# Editing a minibinder against a cupin domain-containing protein

The target was a cupin domain-containing protein from Actinomycetes.

Target sequence: MTTITRLYTDEQGHARFEDVDVSFLPENPPPDVMGFSQPLAASSVLFGLGPAGGSHPEQPESRRQLIIGLSGSAEVTATGETRTFGPGDVLLAEDTTGVGHSSRSTVGFVAAVVLLEPPGV

Starting binder sequence: GRKPKTPEEKERARAYVKALEAYLKKLKAQLDAIEAAGKLTAGREAAIKASFMIVEFGLKYAEKYLPEKELERVRREKRELEEKLKRVRAAN

Computed backbone of the complex, before any changes:
Amino acid sequence: MTTITRLYTDEQGHARFEDVDVSFLPENPPPDVMGFSQPLAASSVLFGLGPAGGSHPEQPESRRQLIIGLSGSAEVTATGETRTFGPGDVLLAEDTTGVGHSSRSTVGFVAAVVLLEPPGV
Amino acid sequence: GRKPKTPEEKERARAYVKALEAYLKKLKAQLDAIEAAGKLTAGREAAIKASFMIVEFGLKYAEKYLPEKELERVRREKRELEEKLKRVRAAN
């Protein structure tokens, strides 16, 4: 089972974490078949560098994006809940309105960032 | 010669074909929505094309176990959506 973390804005404008299971087609492939998730429409991929000791204030994301940890770690705080993201962790940041989240990195981090199209049309 | 396919293998393949049909129905709804909005972006087009690749992988698997008659609906629906994407792109 593959779970990623989603950030979204609740009805009161506060960012919340949600655990999302990734679905694959087929779900339980035999050895000669690969499974794939539903593709996400994306515009750009870039790499982000967070320096050691860096932080960002509580703010919404400007853009829906997928953040994939590559090295180091970051602590992300949303509405009083803090989660740590390191190598192999995936954050779907969809808190593009409201209060948003903050982050901090004691050791620094590098992440791949996939800028996503808005959901649906 | 190859071993005969078991009933279990065939039934697993039929379940996969049903999942591909459901997948194509969702893809049709997505493409219809993009058409109605008049906004086919490069990212959205690439995601739709990746979805066609996923369906083709599924058909390659299923054809090992099932006769072509059982795959015809999925192939027809995929082809129809591929043609629709071309028309939506041309109108953009």

All structures and binding outcomes described here were predicted computationally, and none was measured.

## 1. A47E + Y61K

The predicted interface for binder edits A47E + Y61K was far worse than that of the starting sequence, which remained the working design. On the binder's second helix, A47 had rested against target A41, and Y61 against target V33. The variant could not be placed reliably on the target. Both edits put charge at a nonpolar contact, where shedding water was probably costly.

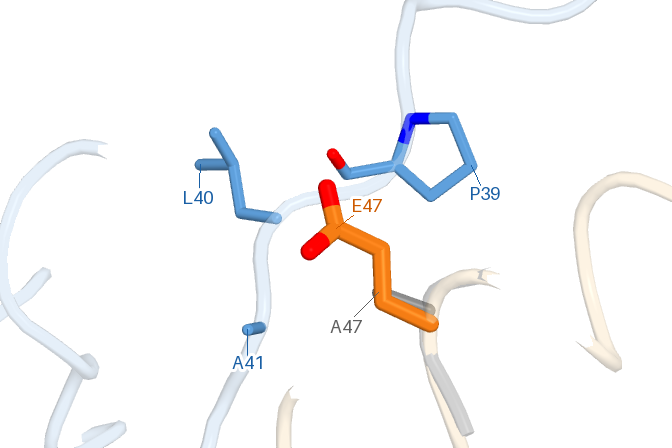
Binder edit A47E beside target P39, L40 and A41, with the old side chain gray, the new one orange and the target's residues blue. Only one of the repeated predictions is pictured each time, with dashes for its possible hydrogen bonds; the description keeps to bonds found in a majority of the models.

## 2. L20D + K64R

Variant L20D + K64R was predicted to be a poorer binder and was dropped. Binder L20, on the first helix, had only grazed target L25, while K64, on the second, had no stable partner. No dependable binding pose emerged. Aspartate may have been ill suited to a leucine neighbour, although its effect was not isolated.

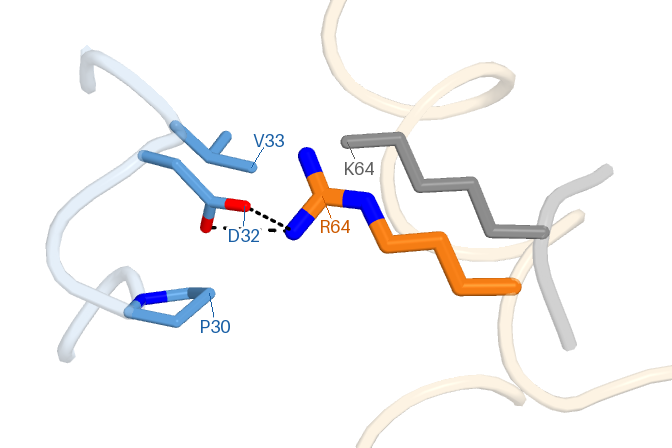
Binder edit K64R near target P30, D32 and V33.

## 3. L20I + A50I

With L20I + A50I, predicted binding suffered, and the working design stood. Binder A50, on the second helix, had lain against target P39, and L20 had brushed target L25. The new arrangement was uncertain. Both edits kept nonpolar character, which suggested a problem of shape: a branched isoleucine may not have fitted where alanine's methyl group had met the proline ring.

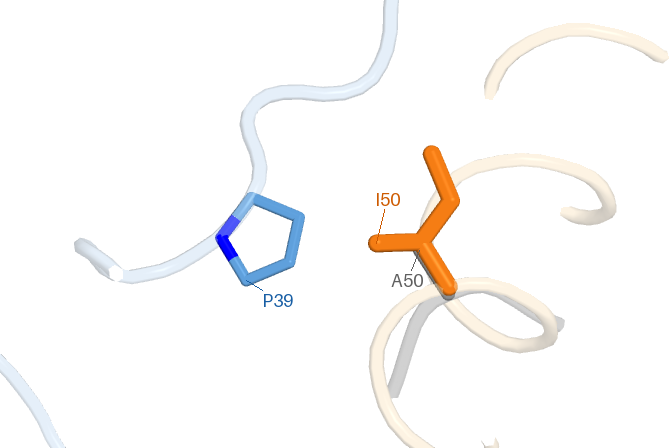
Binder edit A50I beside target P39.

## 4. I54V + K64H

The computed outcome of I54V + K64H was negative for binding, so neither edit was kept. Binder I54, on the second helix, had bridged target F36 and P39, whereas K64 had made no lasting contact. The variant found no convincing placement. Valine, one carbon smaller, may have left the space between the two target rings underfilled.

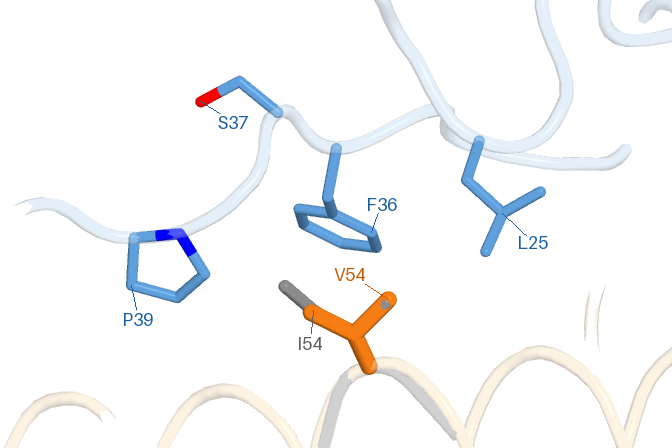
Binder edit I54V among target L25, F36, S37 and P39.

## 5. Y23K + Y61R

The modelled interface for Y23K + Y61R was worse than that of the working design, and the pair was set aside. Binder Y23, on the first helix, had covered target L25, and Y61 had covered target V33. No new contacts could be assigned with confidence. Flexible, charged chains were probably poor substitutes for aromatic faces against these aliphatic residues.

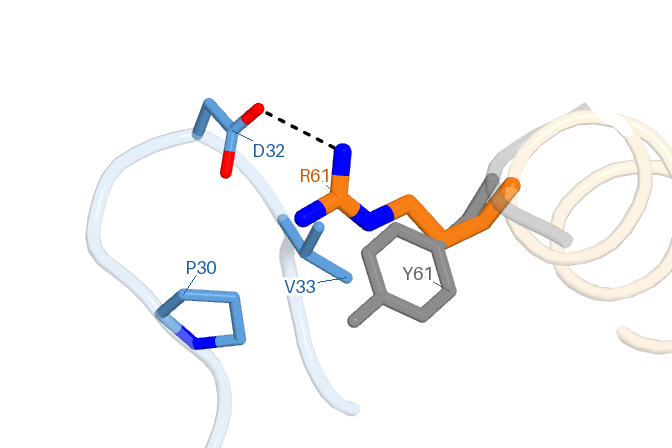
Binder edit Y61R near target P30, D32 and V33.

## 6. R44Y + I54Y

Variant R44Y + I54Y behaved in prediction as a compromised binder and was discarded. From the second helix, binder R44 had hydrogen-bonded to the backbone of target G120, while I54 had fitted against target F36 and P39. The variant's pose was unresolved. Tyrosine plausibly lacked arginine's flexible reach at the first site, or was too bulky at the second.

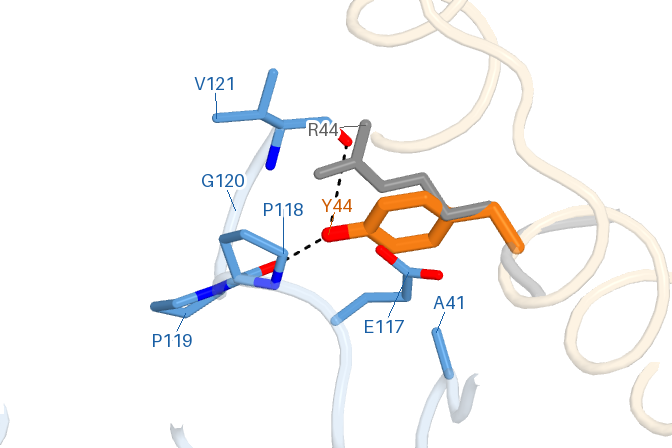
Binder edit R44Y beside target A41 and the stretch from E117 to V121.

## 7. R12A + R44Q

Under R12A + R44Q, expected binding declined, leaving the working design unchanged. Binder R12, on the first helix, had lightly touched target P30, and R44 had held the backbone of target G120. No reliable complex was obtained. Glutamine could still donate hydrogen bonds but may have been too short, and the loss of R12 may also have mattered.

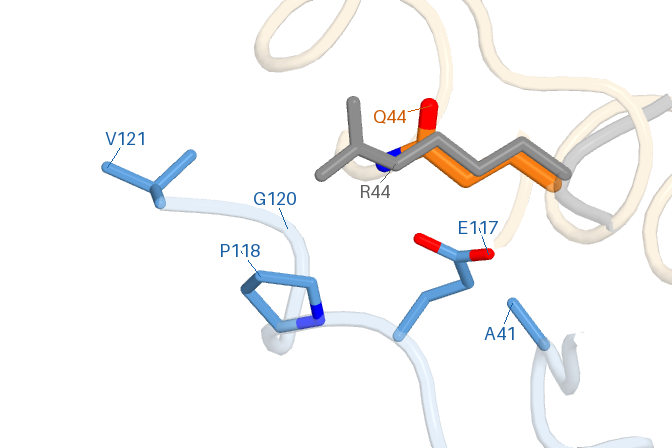
Binder edit R44Q near target A41, E117, P118, G120 and V121.

## 8. Y23F + G43A

The computed outcome of Y23F + G43A was positive for binding, and this variant became the working design. Binder F23 kept the contact with target L25 and added target Q38. On the second helix, G43 had scarcely reached target A41, A42 and E117, but A43 sat against all three. Neighbouring binder R44 gained packing and a salt bridge with target E117.

The added methyl group probably filled a small gap and may have steadied the helix, while the tyrosine hydroxyl appeared dispensable. The share owed to each edit remained unknown.

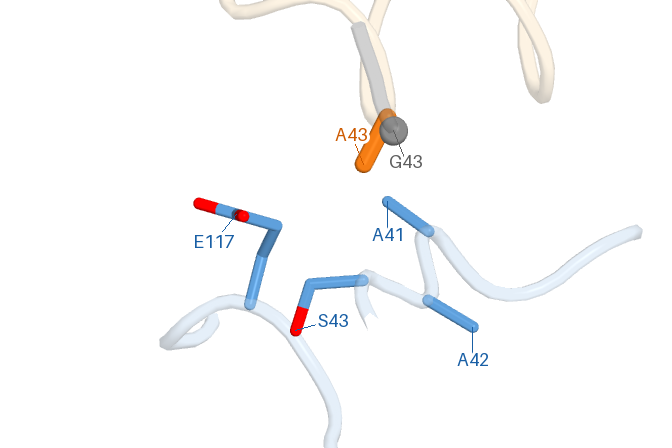
Binder edit G43A beside target A41, A42, S43 and E117.

## 9. Y16M + T41Q

The predicted interface for Y16M + T41Q fell far below that of the working design, and both edits were dropped. Binder Y16, on the first helix, had lain across target L25 and P26, while loop residue T41 had skimmed target E117. The variant had no well-defined pose. Methionine may have failed to replace a flat ring against proline, though the longer glutamine could also have disturbed the loop.

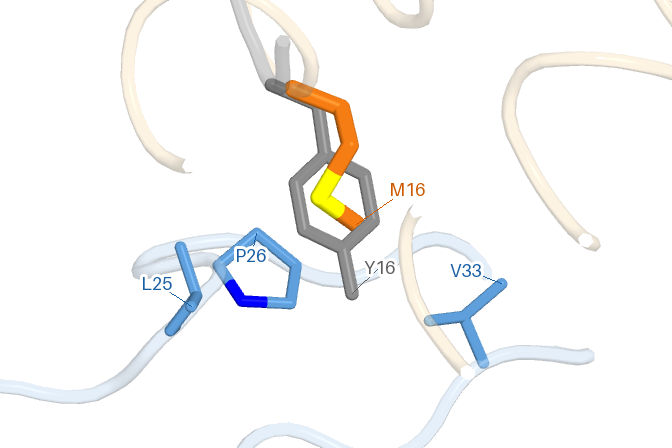
Binder edit Y16M near target L25, P26 and V33.

## 10. L20V + S51L

Variant L20V + S51L was modelled as a much poorer binder and was not retained. In the working design, L20 now rested on target L25, and S51, on the second helix, just reached target P39. The new contacts could not be established. Valine may have fallen short of its partner, or leucine may have crowded the helix's close approach to the proline.

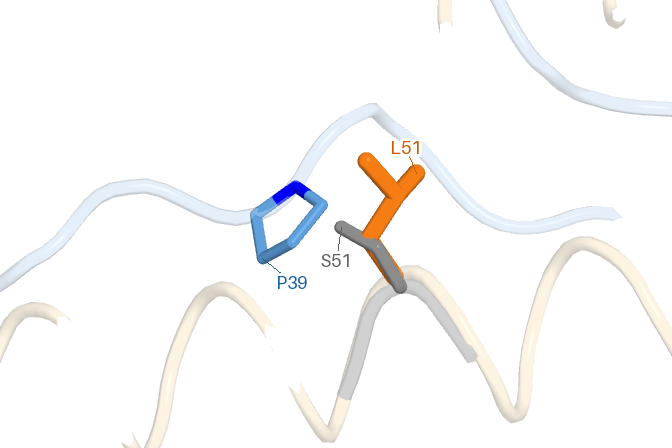
Binder edit S51L beside target P39.

## 11. I54W + F57A

With I54W + F57A, predicted binding suffered heavily, and the working design stood. Binder I54 had contacted target F36 and P39, and F57, one turn along, had spanned target V33, M34 and F36. No trustworthy placement survived. Enlarging one side chain evidently did not compensate for shrinking the other: tryptophan probably overfilled its site while alanine uncovered a broad nonpolar patch.

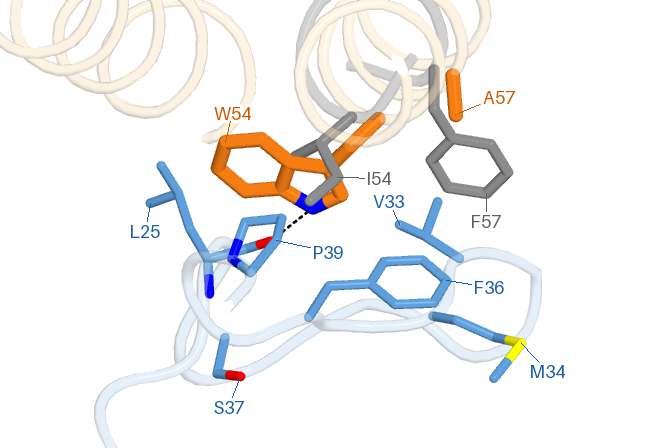
Binder edits I54W + F57A among target L25, V33, M34, F36, S37 and P39.

## 12. A33E + F57Y

The computed effect of A33E + F57Y on binding was favorable, and both edits entered the working design. On the first helix, binder E33 lay against target V121, which A33 had hardly reached. Binder Y57 kept the contact with target F36 and hydrogen-bonded to the backbone of target M34, though it no longer packed against V33 or M34 in this model. Binder S51 also settled onto target P39.

Tyrosine plausibly helped by adding a directional bond while preserving the ring, but the longer side chain at position 33 could have contributed too.

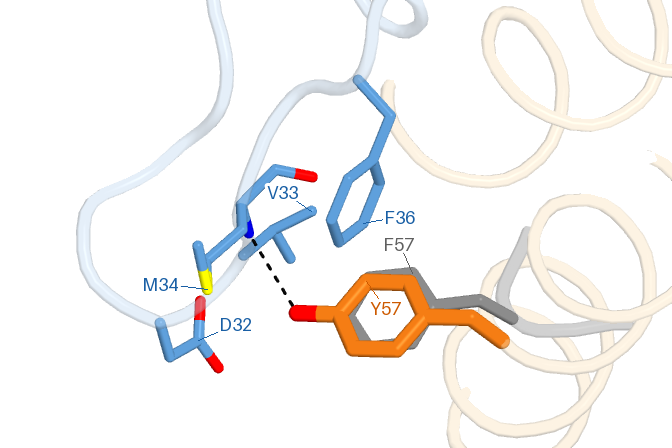
Binder edit F57Y beside target D32, V33, M34 and F36.

## 13. E33Q + R44S

The modelled interface for E33Q + R44S was worse than that of the working design, so the pair was rejected. Binder R44 had contacted target A41, formed a salt bridge with E117 and bonded to the backbones of P118 and G120. Serine retained only a faint touch on target A41. Binder Q33 left target V121 and merely grazed G120.

Elsewhere, binder T41 lost its packing against target E117, while Y61 gained target P30. Losing arginine's network at the target's C-terminal tail was the likeliest cause of the decline.

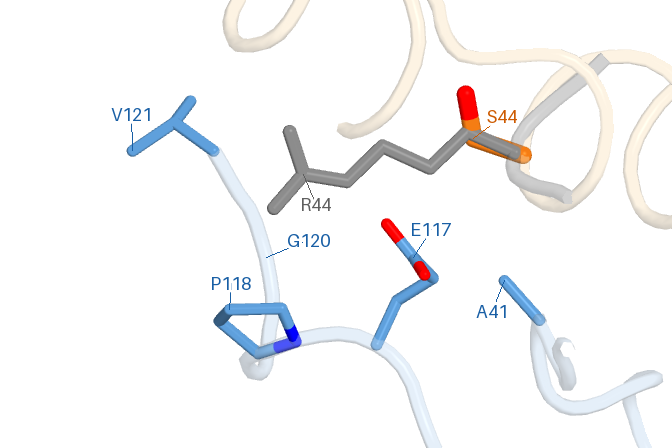
Binder edit R44S near target A41, E117, P118, G120 and V121.

## 14. L20E + K26M

Variant L20E + K26M behaved in prediction as a severely compromised binder and was discarded. Binder E20 lost leucine's contact with target L25 and found no steady replacement. Binder M26, also on the first helix, brushed target Q38 as lysine had, and T41 again lost its packing against target E117. As with L20D, an acidic group seemed poorly tolerated here, perhaps also disturbing the binder's own helix packing.

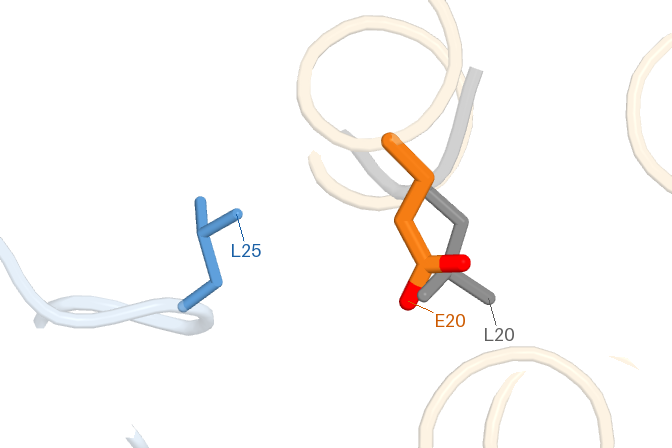
Binder edit L20E beside target L25.

## 15. A13I + R79K + N92Q

With A13I + R79K + N92Q, predicted binding improved, and all three edits were carried forward. They lay on the binder's first helix, third helix and terminal loop, respectively, and none made steady target contact before or after. Instead, target D32 gained a salt bridge with binder K5, along with packing and a hydrogen bond from binder Y61. The benefit may have been indirect, since the edited residues' own contacts did not explain it.

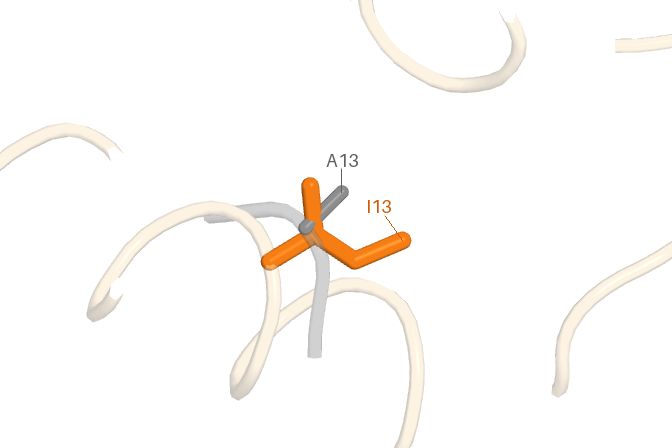
Binder edit A13I, with no target residue close enough to be drawn.

## 16. I34Y + Y65D

The computed outcome of I34Y + Y65D was positive for binding, making this the working design. Binder Y34, on the first helix, met target V121 as isoleucine had, possibly offering it a broader face. On the second helix, D65 gave up tyrosine's marginal contact with target D32.

Binder E9 now rested on target P31, and binder R12 lay against P30 while bonding to the backbone of P29. Binder K5 and R44 lost their salt bridges with target D32 and E117, respectively, and L20 lost its packing against target L25. A closer fit to the target's proline-rich loop may have outweighed those losses.

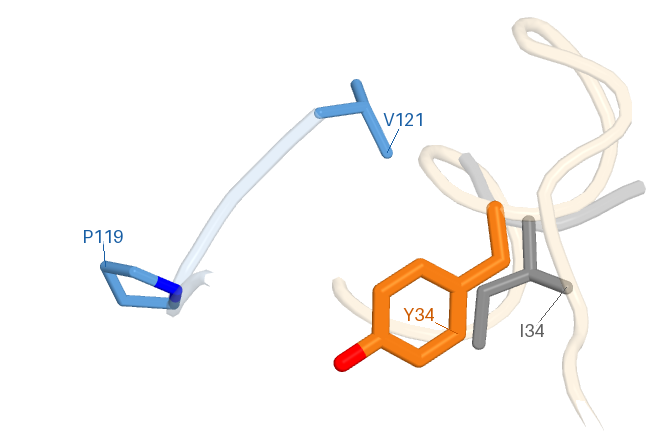
Binder edit I34Y beside target P119 and V121.

## 17. R12Y + Y57F

The predicted interface for R12Y + Y57F was worse than that of the working design, and neither edit was kept. Binder Y12 still contacted target P30, but bonded to the backbones of E27 and N28 in place of P29. Binder F57 covered target V33, M34 and F36, as Y57 by then did, but could not bond to the M34 backbone.

Binder E9 lost target P31, and binder I13 and Y61 lost the contacts they had acquired with target P30. The bonds from binder K5 and Y61 to target D32 returned, as did the packing of L20 against target L25. These apparently did not offset the missing hydroxyl and the looser fit around the prolines.

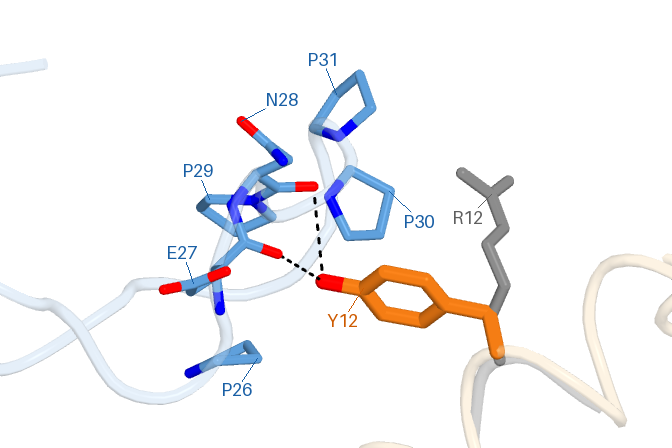
Binder edit R12Y along the target loop from P26 to P31.

## The final design and what the predictions favored

The best design was variant 16, predicted to bind far better than the start. It carried A13I + Y23F + A33E + I34Y + G43A + F57Y + Y65D + R79K + N92Q, and its interface was modelled with confidence.

Final binder sequence: GRKPKTPEEKERIRAYVKALEAFLKKLKAQLDEYEAAGKLTAAREAAIKASFMIVEYGLKYAEKDLPEKELERVRREKKELEEKLKRVRAAQ

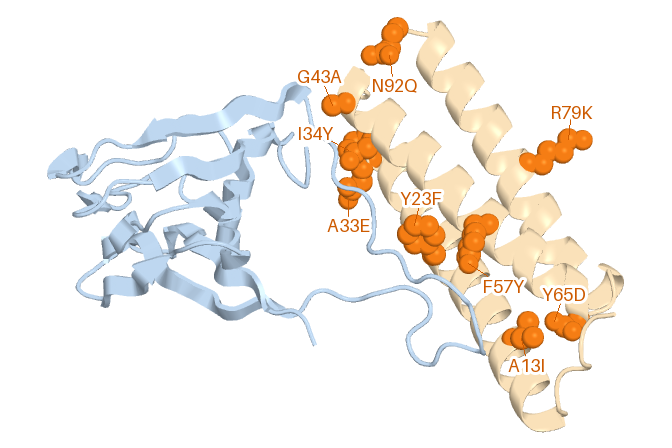
The whole final complex, with the target pale blue, the binder pale orange and the side chains that differ from the start as orange spheres.

Because edits always came in groups, the preferences of single positions remained inferences. At the centre, the predictions favored small binder residues, A43, A47, A50 and S51, against the target stretch from P39 to A42, with a medium-sized I54 between target F36 and P39. Aromatic binder residues Y16, F23, Y57 and Y61 covered the nonpolar surface formed by target L25, P26, V33, M34 and F36, and leucine was preferred at binder position 20.

Toward the edges, the predictions favored side chains that combined packing with hydrogen bonds to the target's backbone: binder R12 to P29, Y61 to P31, Y57 to M34, and R44 to P118 and G120. Binder T41 bonded to target E117, and binder Y34, A37 and K39 gathered around target V121. Salt bridges appeared more expendable.

The predictions argued against charge at binder positions 20, 23, 47 and 61, added bulk at 50 and 51, a smaller or larger residue at 54, loss of the ring at 16 or 57, and replacement of arginine at 12 or 44.